# A nanobody against a DUF5615 family PIN-like protein

The target was a DUF5615 family PIN-like protein from the Bacteroidota/Chlorobiota group.

Target sequence: MIDFVADESVDFNLISTLRDKNYNVISILEDFSGVSDSKVLGIAAQHNAILLTEDKDFGKLVIRLKFKHSGILLIRLEGMKSYDKTNLFLKTINQHKENMRQNFSVLTSRNLRIRQLNP

Starting nanobody, numbered sequentially along the chain: QVQLVESGGGLVQAGGSLRLSCTASGYTDSIKAMAWYRQAPGKERELVAAIFRGGSTNYADSVKGRFTISRDNTKNTVSLQMDSLKPEDTAVYYCNALAIDDDTGDILDFWGQGTQVTVSS

Computed backbone of the complex, before any changes:
Amino acid sequence: MIDFVADESVDFNLISTLRDKNYNVISILEDFSGVSDSKVLGIAAQHNAILLTEDKDFGKLVIRLKFKHSGILLIRLEGMKSYDKTNLFLKTINQHKENMRQNFSVLTSRNLRIRQLNP
Amino acid sequence: QVQLVESGGGLVQAGGSLRLSCTASGYTDSIKAMAWYRQAPGKERELVAAIFRGGSTNYADSVKGRFTISRDNTKNTVSLQMDSLKPEDTAVYYCNALAIDDDTGDILDFWGQGTQVTVSS
């Protein structure tokens, strides 16, 4: 069972933090380096996993072009200290993982927004 | 900038086939996805099919199984094979290329001028 797929944009420290808490994470950088954004999306959907990305452009295109997904979390924590970033990220995952399934979610330093985009 | 030129439209009988082609030129390395949209008179423009640079595709439900979007090996031409055409497919078909502005993160849309497809009963 795979919980998350992290594309190449995701800070590896976040991936390590998830793994330390026994989440199963596929890292595209480790296992599938160089694959296209569309293949990354396919891998996440195949596993019913939430796609983790720090690339806001990829997330926008997936929504714009109505590609299927099992949940997308856009991580926008730039400028935070590493300890604060990993703590906030992990707390968010622990509290909200099930609410993020099938939805497009954005995590900033100030809030988590969860949005169902397919009426 | 990116320029898009469509070809392949025309008049066809119901049940027939057409193949649309769209050639991109200019600054094409920034293109992340290409798509076909269509607009019938008095209706909103609707997504018909899309293809990511890496090959993943998506289709509107109304065309699944009948239309196929593809890119050639050069990655500068996208095609839409339209089989089993119906009068309801009559529309102007537009090629669309999507890039991302690296500075702002905005989606940059490039559109062709459109090609008419008319399906007679």

All structures and outcomes described here are computed predictions, untested by experiment.

## Round 1: N96Y and D109E

Two CDR3 residues were mutated, an amide to an aromatic ring and an acid to a longer acid. Their contacts were unknown, because the starting nanobody, the first reference, could not be placed reliably on the target. The pair was predicted to bind more weakly and was dropped. Its placement was also uncertain, leaving no structural explanation.

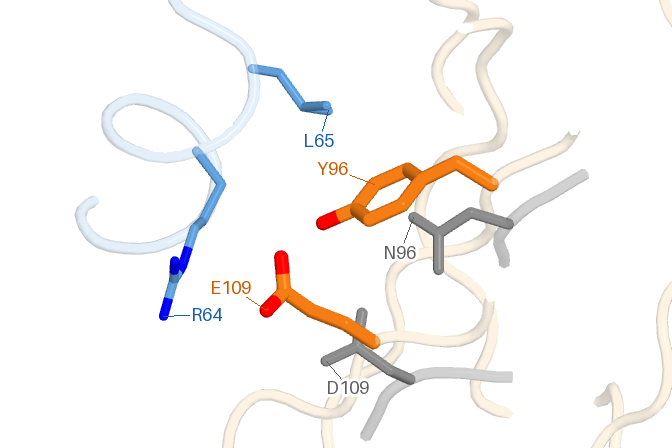
N96Y and D109E near target R64 and L65, with old side chains in gray, new ones in orange and target residues in blue. Only one of the repeated predictions is pictured each time, with dashes for its possible hydrogen bonds; only those that persist from model to model count as bonds in the text.

## Round 2: K32L

In CDR1, a lysine with no known partner became a hydrophobic leucine. Predicted binding was reduced, and K32 stayed. No dependable contacts emerged to show whether the charge had mattered.

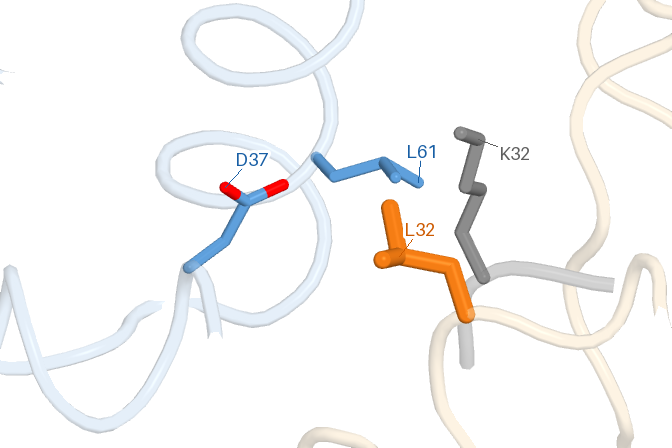
K32L with target D37 and L61.

## Round 3: A33V and T104V

Valine added bulk at A33 in CDR1 and removed a hydroxyl at T104 in CDR3, both without established contacts. The mutations were expected to hurt and were discarded. The complex remained too poorly defined to suggest why.

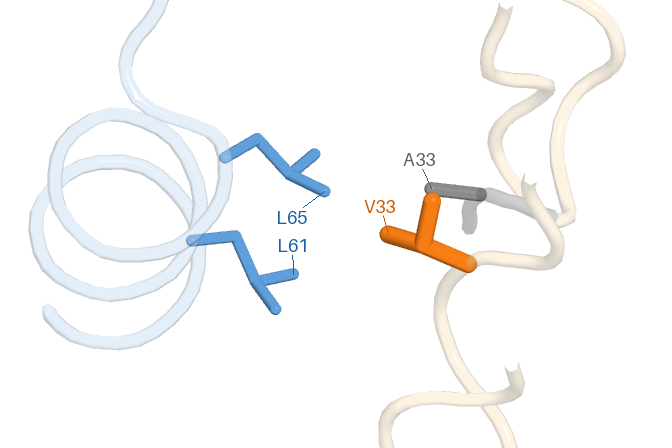
A33V with target L61 and L65.

## Round 4: D109L

CDR3 residue D109, its partners unresolved, became leucine, which is similar in shape but nonpolar. This was predicted to destabilize the complex, so D109 remained. The position may have preferred a polar group, although no reliable structure supported that inference.

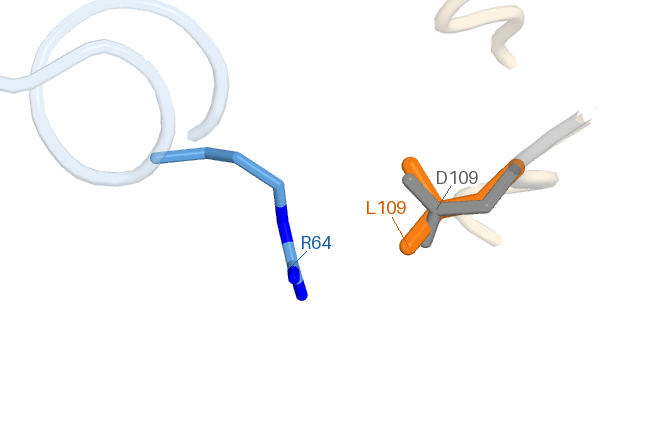
D109L near target R64, with the old binder superimposed on the new pose.

## Round 5: I107D and D109E

These mutations added one acid to CDR3 and lengthened another, again at positions with unknown contacts. The variant was predicted to bind worse and was set aside. Its geometry was unresolved, and D109E could not be singled out because it had only appeared in pairs.

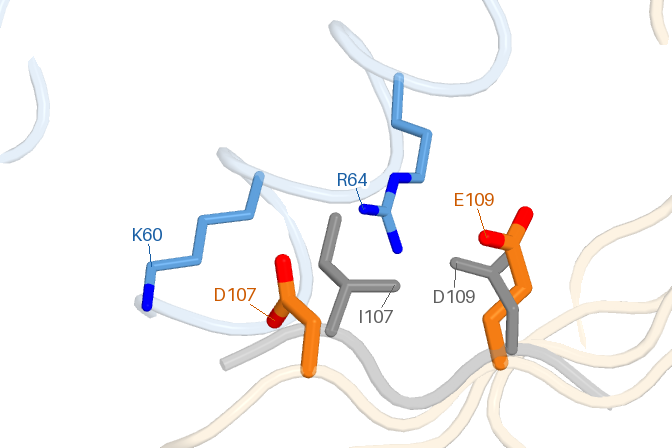
I107D and D109E near target K60 and R64, with the old binder overlaid on the new pose.

## Round 6: F52M

In CDR2, a phenylalanine with undetermined contacts became methionine. Predicted binding was improved, and this design became the reference.

The nanobody now adopted a well-defined position, with M52 nestled against target F58, L61 and V62 on a helix and F67 in the following loop. A flexible, unbranched side chain probably fitted this hydrophobic patch better than a rigid ring.

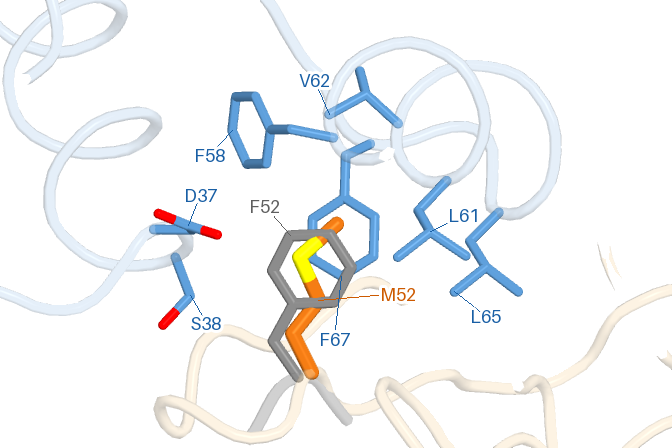
F52M among target F58, L61, V62, L65 and F67.

## Round 7: K32W and G54L

Large hydrophobic residues replaced CDR1 K32, which lay against target L61, and CDR2 G54, whose backbone hydrogen-bonded to target S38. The pair was predicted to bind far more weakly and was rejected. The defined binding mode disappeared. Either side chain could have crowded the interface, or CDR2 may have needed the backbone freedom of glycine.

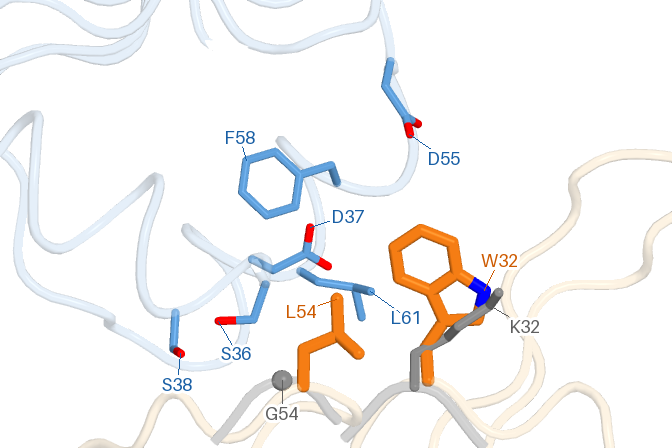
K32W and G54L with target S36, D37, S38, F58 and L61.

## Round 8: A50I and T57Y

Two CDR2 side chains were enlarged: A50, which touched target L65 and F67, and T57, which only grazed F67. This was predicted to destabilize the complex greatly, and neither mutation was kept. The variant had no reliable placement. Isoleucine may have overfilled a space suited to a methyl group, though the tyrosine could also have been responsible.

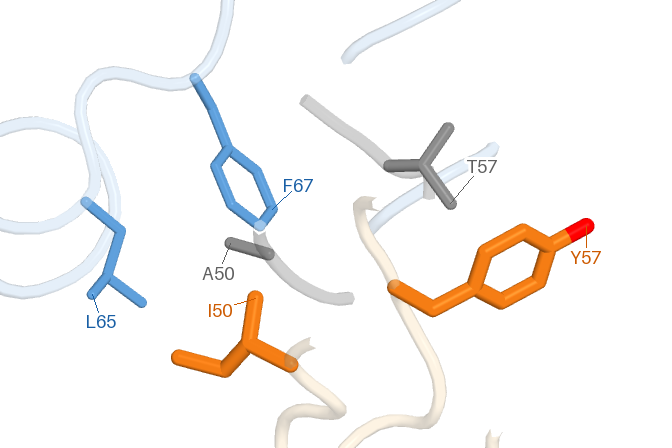
A50I and T57Y beside target L65 and F67.

## Round 9: S56P and N58E

Both mutations lay in CDR2. S56 touched target S38 and F67, with a backbone hydrogen bond to S38, while N58 touched F67 and hydrogen-bonded to the target backbone at L65 and K66. Predicted binding was essentially unchanged, and the reference stood.

Those hydrogen bonds were lost, but the packing survived, and binder E58 and D61 formed salt bridges with target K68. The gains and losses may have cancelled.

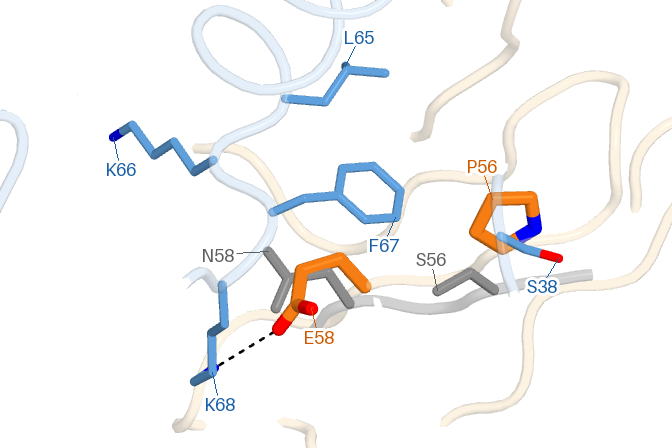
S56P and N58E with target S38, L65, K66, F67 and K68.

## Round 10: M52W and D109Q

Binder M52, on the hydrophobic patch, became tryptophan, and D109, salt-bridged to target R64, became neutral glutamine. Predicted binding was sharply reduced, and both were dropped. No trustworthy pose remained. As with phenylalanine, a ring at position 52 may have fitted poorly, but its effect was not separated from the lost charge.

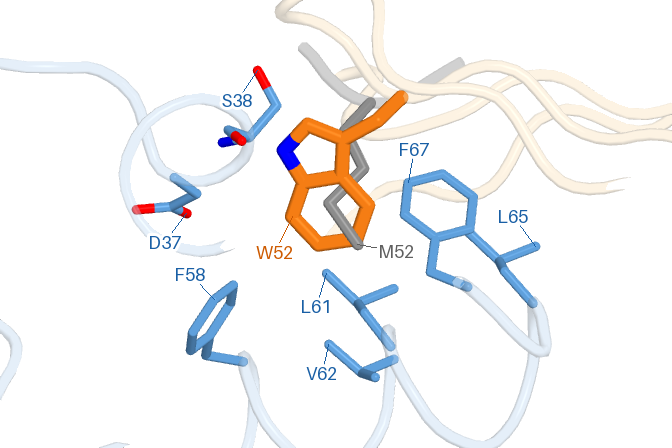
M52W among target F58, L61, V62, L65 and F67.

## Round 11: D109Y

Binder D109, the partner of target R64, was mutated alone to tyrosine. The change was expected to hurt and was not retained. The nanobody's position became uncertain, perhaps because of the missing salt bridge, the added bulk or both.

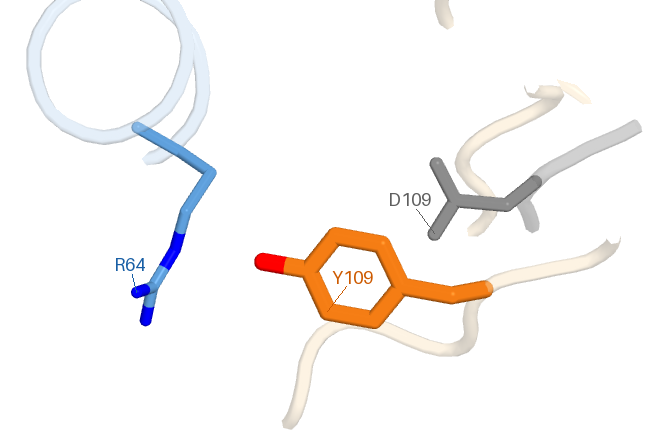
D109Y beside target R64.

## Round 12: S56L and D109G

Leucine replaced binder S56, next to target S38 and F67, while glycine replaced D109, opposite target R64. Predicted binding stayed about the same, so the reference was kept.

L56 preserved serine's contacts and also reached target L41. G109 made no lasting contact, and binder L98 lost touch with target R64. The salt bridge was therefore dispensable in this variant, possibly because the extra packing compensated.

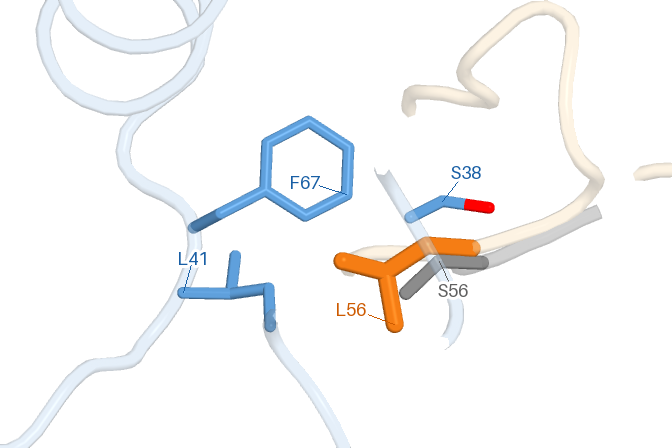
S56L with target S38, L41 and F67.

## Round 13: M52L and L98A

Binder M52, on the hydrophobic patch, became branched leucine. CDR3 L98, which rested against target L61, R64 and L65, was shortened to alanine. The variant was predicted to bind worse and was discarded. It could not be positioned reliably, and either a poorer fit at 52 or lost nonpolar surface at 98 was a plausible cause.

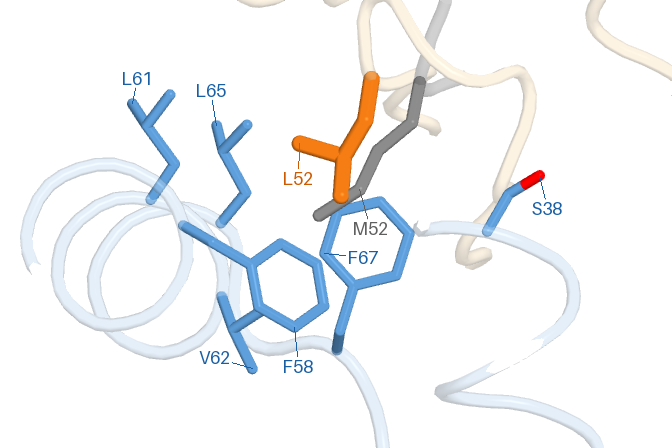
M52L among target F58, L61, V62, L65 and F67.

## Round 14: A50F and D106K

Binder A50, against target L65 and F67, gained a ring, and CDR3 D106, which brushed target K60, had its charge reversed. The pair was expected to hurt severely and was rejected. The binding mode was again lost. Crowding at position 50 would agree with round 8, although repulsion between the new lysine and target K60 may have contributed.

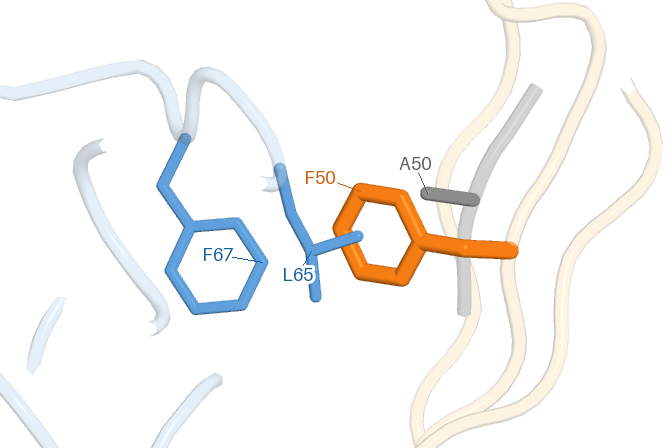
A50F beside target L65 and F67.

## Round 15: S56D and I107L

Binder S56, in contact with target S38 and F67, became aspartate. CDR3 I107, lying along target K60 and R64, became leucine. The design was predicted to bind much more tightly and became the reference.

D56 touched target K39, L41 and F67 and hydrogen-bonded to the backbone of V40, L41 and G42. These three begin a helix, where exposed amide NH groups suit a carboxylate. Binder G54 and G55 gained backbone hydrogen bonds to target K39 and D37, respectively, and binder D61 formed a salt bridge with target K68. L107 retained only the R64 contact. Capping of the helix was thus the likelier explanation, although neither mutation was tested alone.

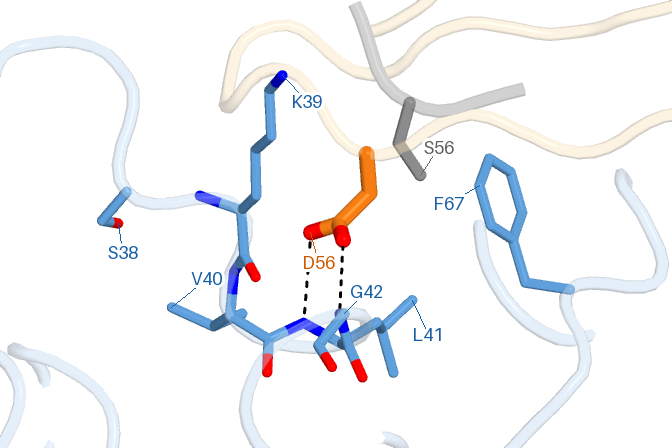
S56D with target S38, K39, V40, L41, G42 and F67.

## Round 16: I100V

CDR3 I100, which leaned on target D57, was shortened by one carbon. Predicted binding was effectively unchanged, and I100 stayed. Valine still reached D57, which probably explained the tolerance. Elsewhere, binder L107 gained contact with target K60, while binder G55 lost its hydrogen bond to target D37.

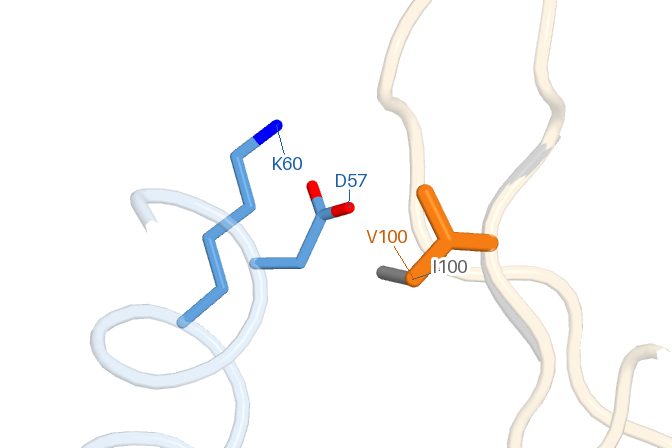
I100V near target D57 and K60.

## Round 17: D56T and L98A

Threonine replaced the helix-capping binder D56, and alanine replaced L98 against target L61, R64 and L65. The pair was predicted to bind far worse and was dropped. No dependable arrangement remained. A neutral hydroxyl was probably a poor substitute for the carboxylate, but L98A, also present in round 13, may have shared the cost.

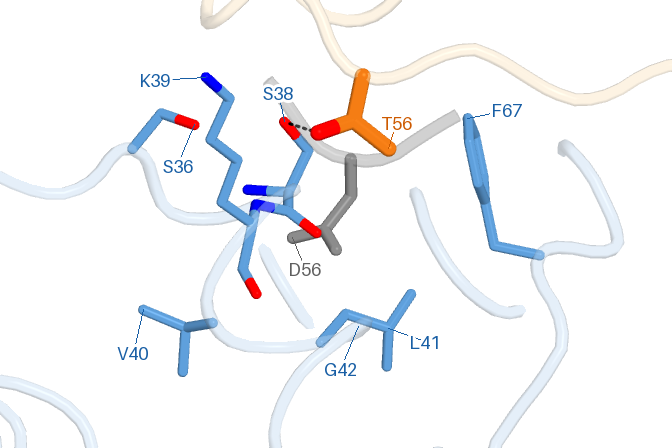
D56T with target S38, K39, V40, L41, G42 and F67.

## Round 18: I100G and G105A

In CDR3, I100 lost the side chain that touched target D57, and G105, whose backbone hydrogen-bonded to target K60, gained a methyl group. The mutations were predicted to destabilize the complex strongly and were not kept.

A105 held the hydrogen bond, but G100 scarcely reached D57. In CDR2, A50 lost target F67, M52 lost target F58, and G54 lost its bond to target K39. New contacts from binder K32, L47 and D56 to target D57, K66 and S38, respectively, apparently did not compensate. Altering CDR3 may have shifted the whole interface.

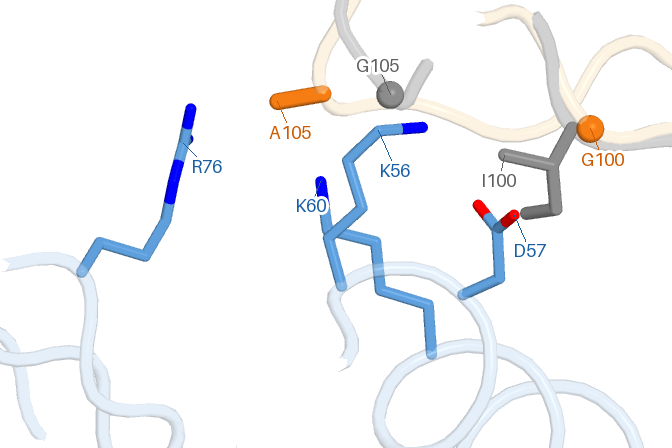
I100G and G105A near target K56, D57, K60 and R76, with the old binder superimposed on the new pose.

## Round 19: N96D and L107I

CDR3 N96, which had no persistent target contact, became aspartate, and L107, touching target R64, reverted to isoleucine. The pair was predicted to stabilize the complex and became the reference.

D96 formed a salt bridge with target R64, while I107 lay against target K60, L61 and R64. Better charge pairing and broader packing could both have helped, and their shares were not separated.

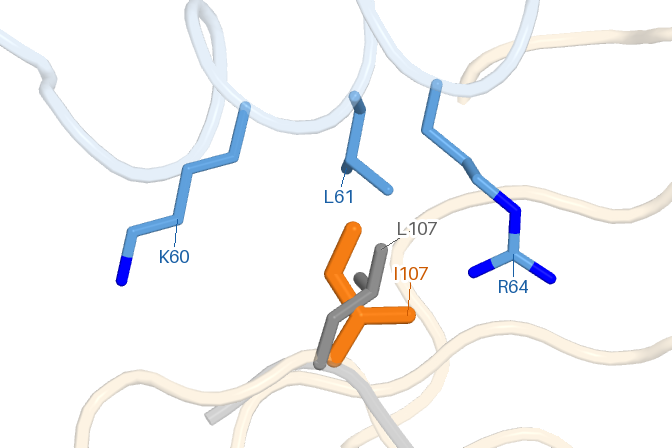
L107I with target K60, L61 and R64.

## The final design

The best design came from round 19. It carried F52M, S56D and N96D and was predicted to bind far better than the starting nanobody, through a confidently modelled interface.

Final sequence: QVQLVESGGGLVQAGGSLRLSCTASGYTDSIKAMAWYRQAPGKERELVAAIMRGGDTNYADSVKGRFTISRDNTKNTVSLQMDSLKPEDTAVYYCDALAIDDDTGDILDFWGQGTQVTVSS

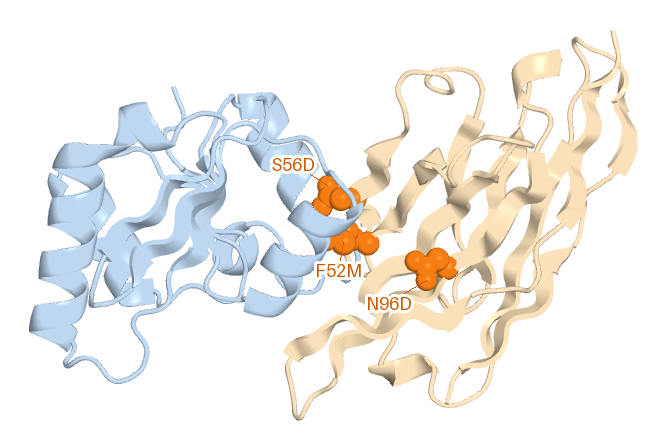
The final complex, with the target in pale blue, the binder in pale orange and side chains that differ from the start as orange spheres.

## What the target wants from a binder

The predictions favored closely fitting nonpolar side chains over target F58, L61, V62, L65 and F67: flexible methionine at binder position 52, small alanine at 50 and leucine at 98. They also favored aspartate at binder 56 to cap the helix beginning at target V40, with binder G54 and G55 hydrogen-bonding to the preceding loop.

In CDR3, the preferred design surrounded target R64 with acids at 96 and 109 and isoleucine at 107, although the acid at 109 could be spared in one combination. Either isoleucine or valine served at 100.

The predictions argued against aromatic rings at binder 52, leucine at 32, and leucine or tyrosine at 109. With less certainty, since these mutations came in pairs, they also argued against enlarging 50 or 54, replacing the aspartate at 56 with threonine, and stripping back the side chains at 98 or 100.